User: What surface does this 69-residue minibinder cover on its target, an HTH hxlR-type domain-containing protein?

Target: MIPENEMTDQEALSQAETICRTLREDDDGVRREVLAHAGSRWSLGILHALGVYGTMRHAEIKRQMTGVTQRMLTKTLRSMERDGLVVRREFGEIPPRVEYELTPLGMGLLIRMSPIWTWVVENVEDFRKARRIFDSQDDKKPAWQIPPSTPLDSDASD

Starting binder: MKILSKEDKKNAMRLAKYAFESFKKIYKEKGGFTEEEKKLLERIKERFVKIFEGDEEEILKLYLDVLNN

Predicted structure:
């Protein structure tokens, strides 16, 4: 039996059409920019770390995110704070303690993106296969190499 | 944090299961938890118990399953 809250295909298509229309009407870019966090490696890492573990300091978040630099983490946290996904709290201690927490909006975004990410993970081998098929077609090109960049490429700097 | 819809609860449960499974994998690979990992596991449990307040039995089962490794 299908769960009661499951959306029909027709209802899902109608919602998708509404979303597309509203994204085209996104004059200040808020809708697109908030949604972009769901596809951002660093924003997703922060959403996951704060959503799953709760309030964390900058260094704690960094330890959960392989490969992120301090500069990129700070930039991403500021962007997420601007979009209302994260709140930054500074305590008046010496040295100052700074903590980050997901807002209800940030948690809402994480939870609603979860099924999309699950779908990607479940189908990752199909995506890999598609890439291998595509890349193997490039392997059928002649063995010669494209010449090094020429002055013509430099002159095409329009 | 309030999760009002059945769909949101389902997605939050998926997230919780993923988080607890990640800790089970850490234990299997390392043979134990550091003190920091133990605190993070407690924070996961407390956070999801609060999200599912009044209906937290599955969360507690997942948590205990990690401890029983």
């Amino acid at each position: 039996m299908i769960p009661e809250n499951e959306m029909t295909d027709q209802e899902a298509l109608s919602q998708a059409e509404t979303i597309c229309r509203t994204l085209r009407e996104d004059d200040d870019g808020v809708r697109r920019e908030v949604l972009a966090h769901a596809g951002s490696r660093w924003s997703l890492g922060i959403l996951h770390a704060l959503g799953v573990y709760g309030t964390m300091r900058h260094a704690e978040i960094k330890r959960q995110m392989t490969g992120v630099t301090q500069r990129m983490l700070t930039k991403t946290l500021r962007s997420m704070e601007r979009d209302g996904l994260v709140v930054r709290r500074e305590f008046g201690e010496i040295p100052p303690r700074v903590e980050y927490e997901l807002t209800p909006l940030g948690m809402g975004l994480l939870i609603r993106m979860s099924p999309i990410w699950t779908w990607v993970v479940e189908n990752v081998e199909d995506f890999r296969k598609a890439r291998r098929i595509f890349d193997s077609q490039d392997d059928k090109k002649p063995a010669w190499q494209i010449p090094p960049s020429t002055p013509l490429d430099s002159d095409a700097s329009d | 944090m309030k999760i009002l819809s059945k769909e949101d609860k389902k997605n939050a449960m998926r997230l919780a299961k993923y988080a607890f499974e990640s800790f089970k994998k850490i234990y299997k690979e390392k043979g134990g938890f550091t003190e920091e990992e133990k605190k993070l596991l407690e924070r996961i449990k407390e956070r999801f118990v609060k999200i599912f307040e009044g209906d937290e039995e599955e969360i507690l089962k997942l948590y205990l399953d990690v401890l029983n490794n």

Expert: It covers two mostly helical patches. Target Gly51 to Thr55, with Glu60 and Arg63, meet the binder's second helix, while a largely nonpolar stretch from target Met107 to Thr118 meets its N-terminus and first helix. All structures and outcomes here are computed predictions, plausible but untested by experiment.

User: The starting design is our reference. Binder Glu36 forms a salt bridge with target Arg63, while binder Arg47 hydrogen-bonds to the backbone of target Gly51 and rests against Gly51 and Gly54. Would E36W+R47W be a stronger or weaker candidate?

Expert: Weaker, by prediction, with no reliable placement on the target. Losing both polar interactions may be responsible, but the two mutations cannot be judged separately.

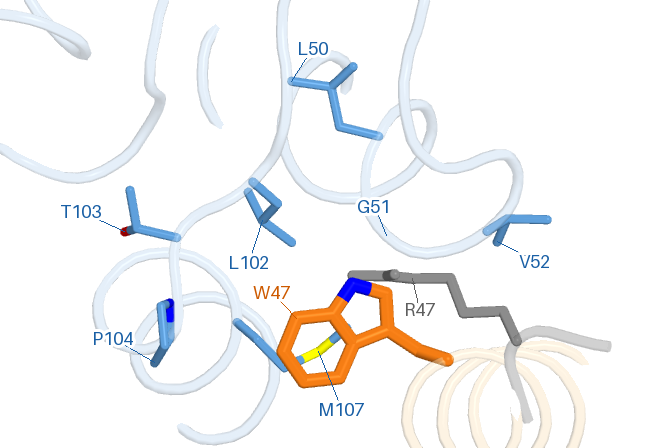
R47W near target Gly51, Val52 and Met107, with the old side chain gray, the new one orange and target residues blue. Throughout, dashed lines are the polar contacts of just the one model drawn; some don't hold up in repeat predictions, and the text doesn't count them.

User: Does R47I alone, replacing that hydrogen-bonding arginine, reduce predicted affinity?

Expert: Yes, predicted affinity decreases, and the binder's position becomes uncertain. Isoleucine's side chain cannot hydrogen-bond to the target backbone, which may matter.

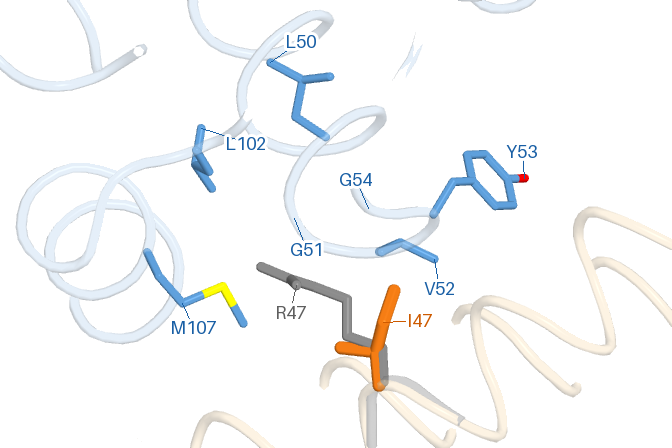
R47I laid onto the reference pose, near target Gly51 to Gly54.

User: Binder Ala12, in the first helix, touches target Ile111, and binder Leu40, in the second, touches target Tyr53. Is A12G+L40V expected to be a poorer binder than the reference?

Expert: Yes, it is predicted to be poorer, and no dependable complex emerges. Both mutations remove nonpolar surface and are less favorable in helices, so either could contribute.

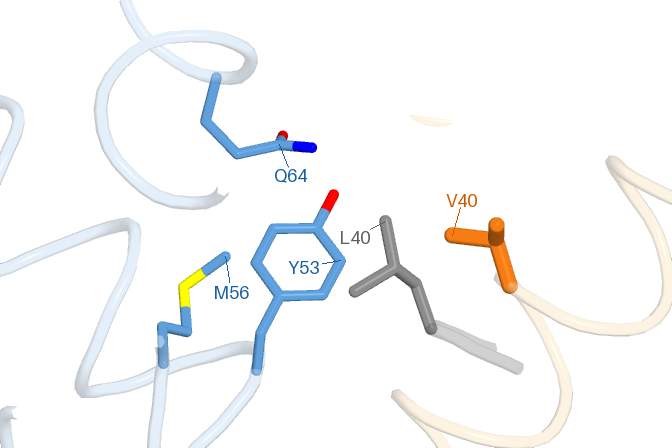
L40V beside target Tyr53, Met56 and Gln64.

User: Binder Ile44, in the second helix, lies against target Val52 and Tyr53. Does I44E undermine what the reference does well?

Expert: Yes, the prediction is worse and leaves the binding arrangement unresolved. Burying a charge against those side chains is probably costly.

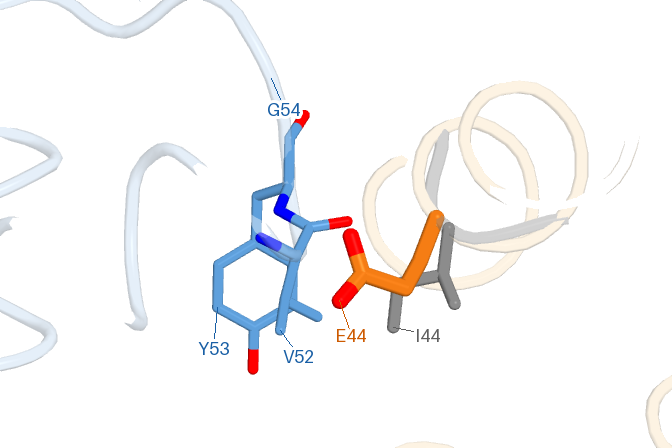
I44E laid onto the reference pose, beside target Val52, Tyr53 and Gly54.

User: Would R47K, keeping the positive charge beside target Gly51, make a stronger or weaker candidate?

Expert: A weaker one is predicted, without a trustworthy pose. Charge alone apparently cannot replace arginine's hydrogen-bonding geometry.

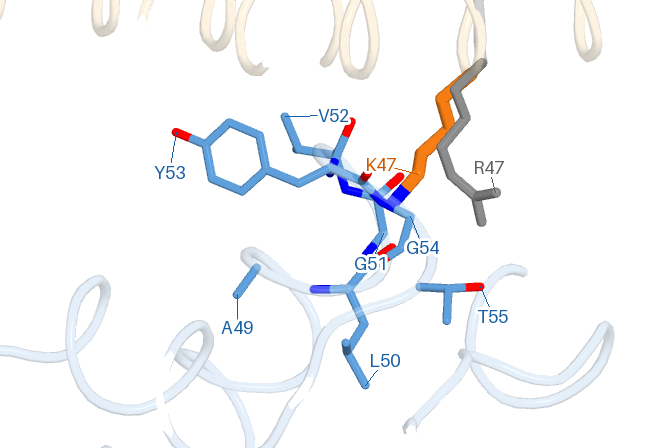
R47K laid onto the reference pose, near target Ala49 to Thr55.

User: Does R47H, at that same contact with target Gly51, reduce modelled affinity?

Expert: Yes, modelled affinity falls, and the contacts cannot be assigned. Histidine can donate a hydrogen bond, but its rigid ring may present the donor poorly.

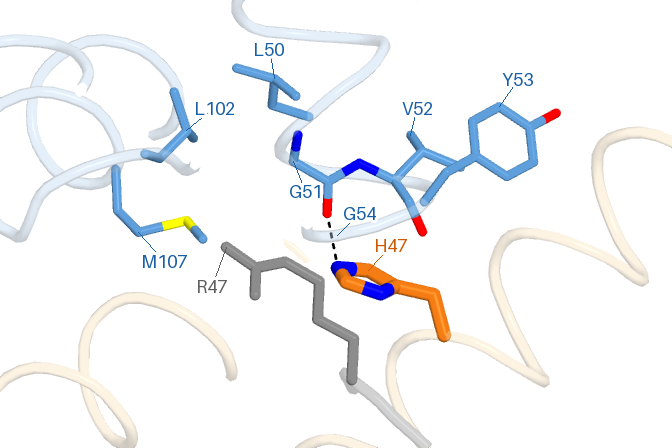
R47H near target Gly51, Val52 and Gly54.

User: Is R47N, exchanging that arginine for a short amide, expected to bind more poorly?

Expert: No, it is predicted to bind better, and it becomes the reference. Binder Asn47 hydrogen-bonds to the backbone of target Gly51 and Val52 and nestles against Val52, Tyr53 and Gly54. This close fit seems to outweigh two losses: binder Glu36's salt bridge, and binder Arg43's hydrogen bond to the backbone of target Tyr53.

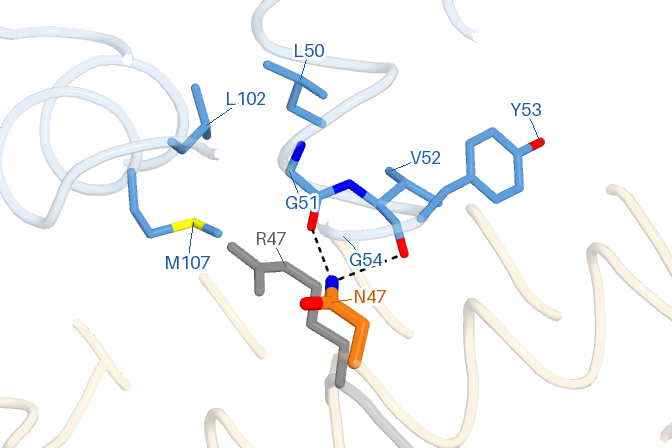
R47N near target Gly51, Val52, Tyr53 and Gly54.

User: Does I44A, shortening the side chain that meets target Val52 and Tyr53, undermine this reference?

Expert: No, it builds on it with a large predicted gain and is carried forward. Binder Ala44 touches only target Tyr53. Elsewhere, binder Asp8 and Phe23 gain packing against target Ile111 and Tyr53 respectively, and binder Glu36 regains its salt bridge, while binder Ala12 eases away from Ile111. The smaller side chain may let the helices settle more comfortably.

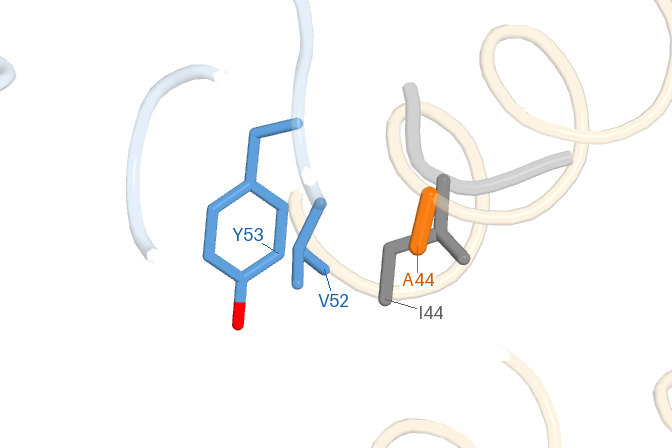
I44A beside target Val52 and Tyr53.

User: Would A44Y, replacing that methyl group against target Tyr53, be stronger or weaker in prediction?

Expert: Far weaker, with no convincing fit in the modelled complex. The ring probably lacks room, consistent with alanine outperforming isoleucine.

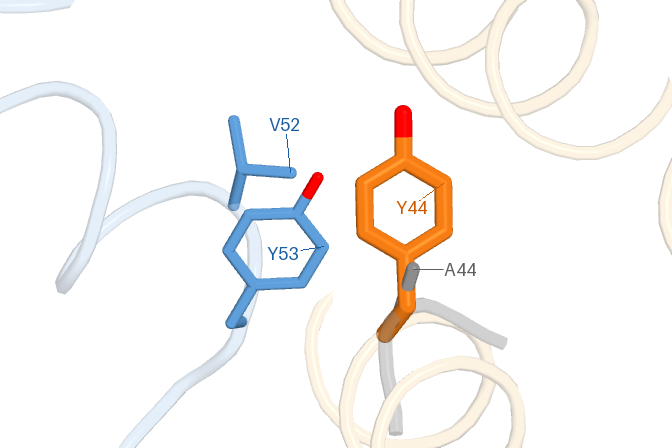
A44Y beside target Val52 and Tyr53.

User: In the binder's first helix, Asn11 touches target Ile111 and Ala19 touches target Val52. Does N11L+A19T reduce predicted affinity?

Expert: No, predicted affinity increases, and both mutations join the reference. Binder Leu11 lies against target Ile111 and Arg112, while binder Thr19 keeps the Val52 contact. Leucine plausibly suits isoleucine and arginine's hydrocarbon stem, though neither mutation can be credited alone.

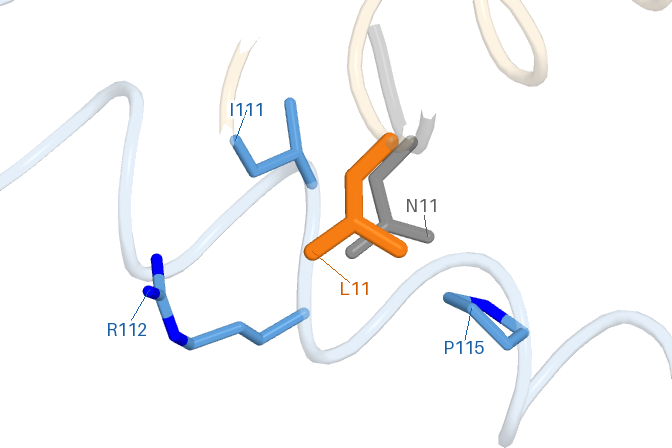
N11L near target Ile111, Arg112 and Pro115.

User: Binder Tyr18, also in the first helix, only grazes target Thr118. Is Y18K expected to be a poorer binder?

Expert: No, it is predicted to be equivalent, so the reference stands. The lysine brushes target Thr118 and Glu122, apparently too lightly for opposite charges to help.

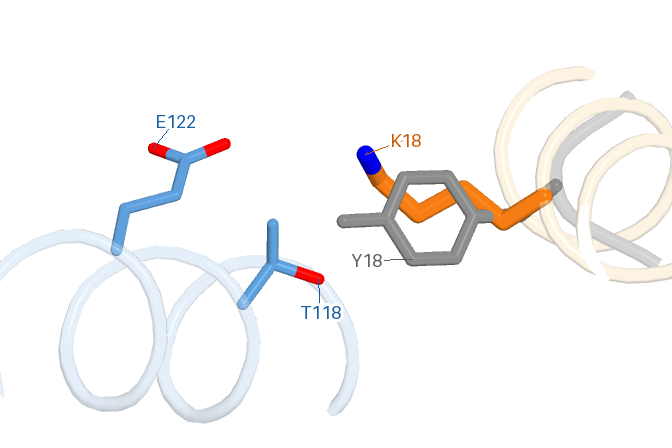
Y18K near target Thr118 and Glu122.

User: Binder Gly54 sits in a loop without lasting target contact. Does G54K undermine the reference?

Expert: No, the mutant keeps pace in the predictions but is not adopted. Lysine also stays clear of the target, which probably explains the tie.

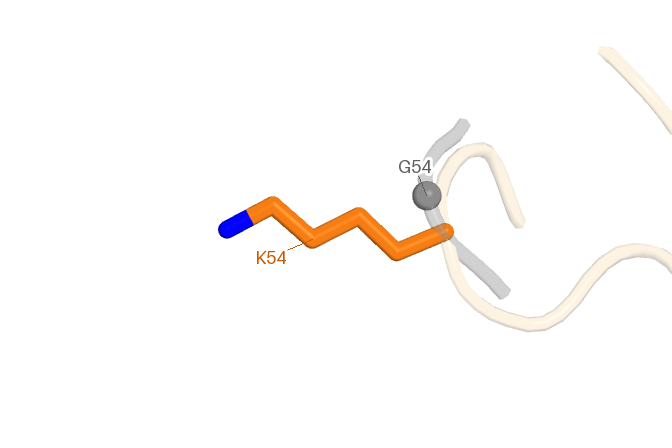
G54K, with no target residue close enough to draw.

User: Binder Leu67, in the third helix, is also off the interface. Would L67V be a stronger or weaker candidate?

Expert: Neither; it is modelled as equivalent, and leucine stays. Valine finds no regular partner on the target either.

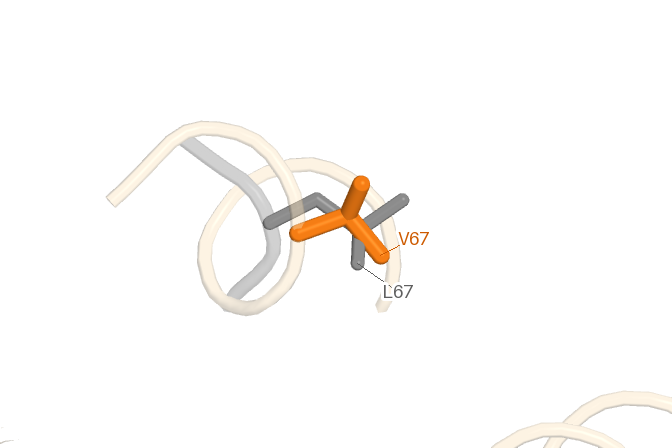
L67V, with no target residue near enough to show.

User: In the binder's first helix, Asp8 touches target Ile111 and forms a salt bridge with Arg112, while binder Arg14 rests on target Pro115. Does D8M+R14W reduce computed affinity?

Expert: Yes, computed affinity drops. Binder Met8 touches target Ile111 and Arg112 without the salt bridge, and binder Trp14 lies against target Ser114 and Thr118. The lost charge pair is a plausible cause, but the tryptophan could also be responsible.

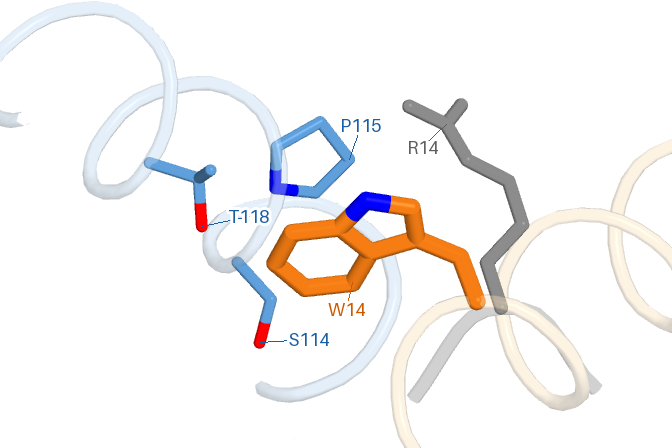
R14W near target Ser114, Pro115 and Thr118.

User: Binder Ala12 now just skims target Ile111, and binder Gly54 has no steady partner. Is A12T+G54K expected to bind more poorly?

Expert: No, predicted binding is about the same, and neither mutation is kept. Threonine still only skims Ile111, and lysine remains off the interface.

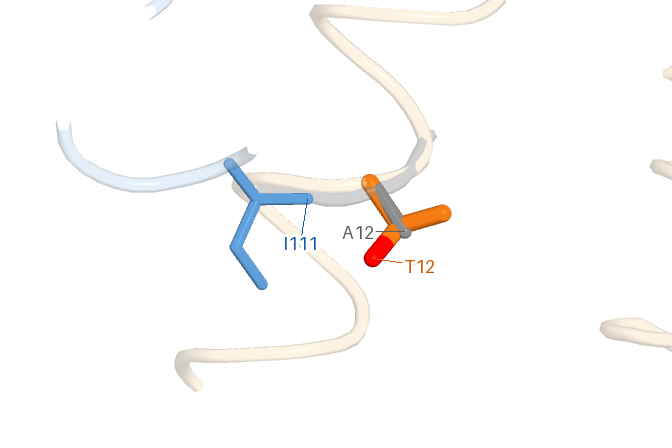
A12T beside target Ile111.

User: Does A12T+S22D undermine the reference? It pairs the same mutation near target Ile111 with one at binder Ser22, a first-helix residue without persistent target contact.

Expert: No, it is predicted to hold level, leaving the reference unchanged. Threonine lightly touches target Met107 and Ile111, and aspartate finds no partner, so little seems to be added.

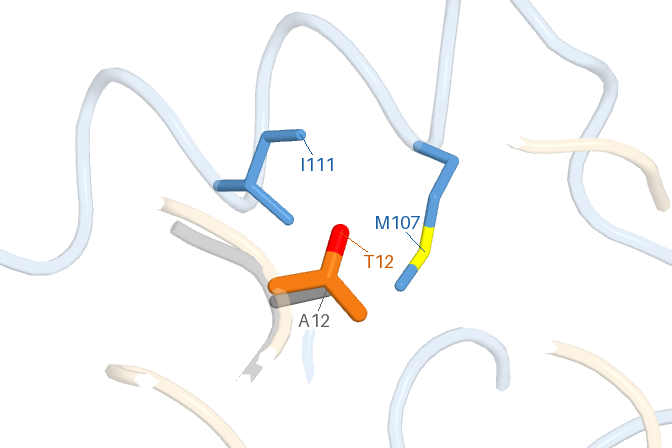
A12T near target Met107 and Ile111.

User: Binder Lys2, in the N-terminal loop, has no settled contact with the target. Would K2E be a stronger or weaker candidate?

Expert: Neither, by prediction, so lysine stays. Glutamate meets target Pro104 and binder Leu4 reaches target Met107, while binder Arg14 leaves target Pro115. These shifts may offset one another.

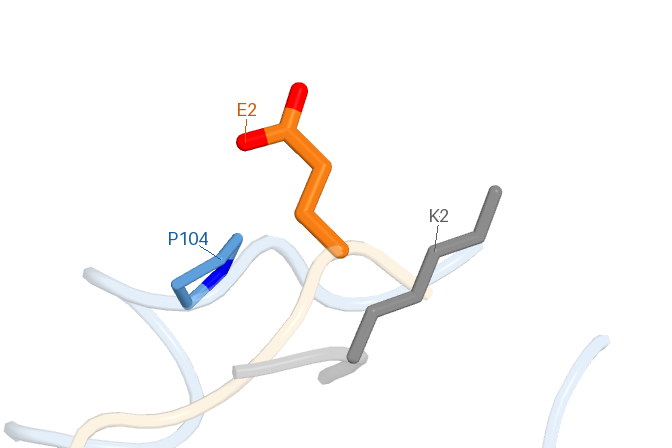
K2E beside target Pro104.

User: Neighboring binder Ile3 also lacks a stable contact in the reference. Does I3G reduce predicted affinity?

Expert: No, predicted affinity is steady, and the mutation is not retained. Glycine grazes target Pro104 and binder Met1 picks up target Met107, suggesting a tail that rearranges at little cost.

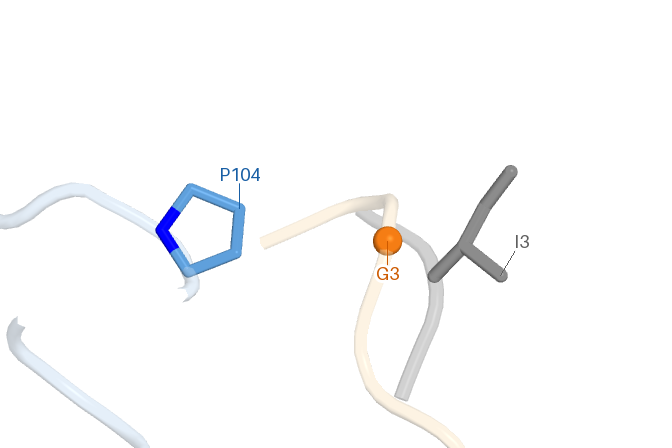
I3G beside target Pro104.

User: Which design comes out best overall?

Expert: The one carrying N11L+A19T+I44A+R47N. It is predicted to be far better than the starting binder, with a confidently modelled interface.

Final binder: MKILSKEDKKLAMRLAKYTFESFKKIYKEKGGFTEEEKKLLERAKENFVKIFEGDEEEILKLYLDVLNN

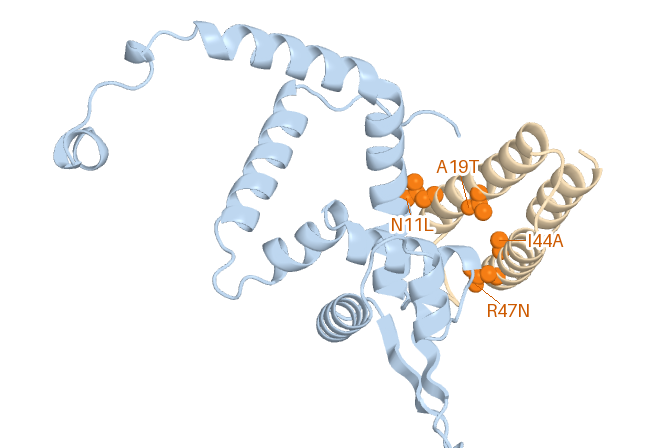
The final complex, with the target pale blue, the binder pale orange and side chains that differ from the start as orange spheres.

User: What does this target want from a binder?

Expert: The predictions favor a close fit around target Gly51 to Gly54. That means a short amide at binder position 47 to hydrogen-bond with the backbone, and a small side chain, alanine, at 44. Around them, binder Leu15, Thr19 and Phe48 cover target Val52, while binder Phe23, Leu40 and Arg43 surround target Tyr53. Arg43 also forms a salt bridge with target Glu60 and a hydrogen bond to the backbone of target Thr55.

At target Ile111 and Arg112, the favored design combines nonpolar Leu11 with acidic Asp8, although the evidence for each comes from paired mutations.

The predictions argue against tyrosine or glutamate at binder position 44, and isoleucine, lysine or histidine at 47. They also disfavor E36W+R47W, A12G+L40V and D8M+R14W. The substitutions tried at peripheral binder positions 2, 3, 18, 22, 54 and 67 appear tolerated but bring no clear gain.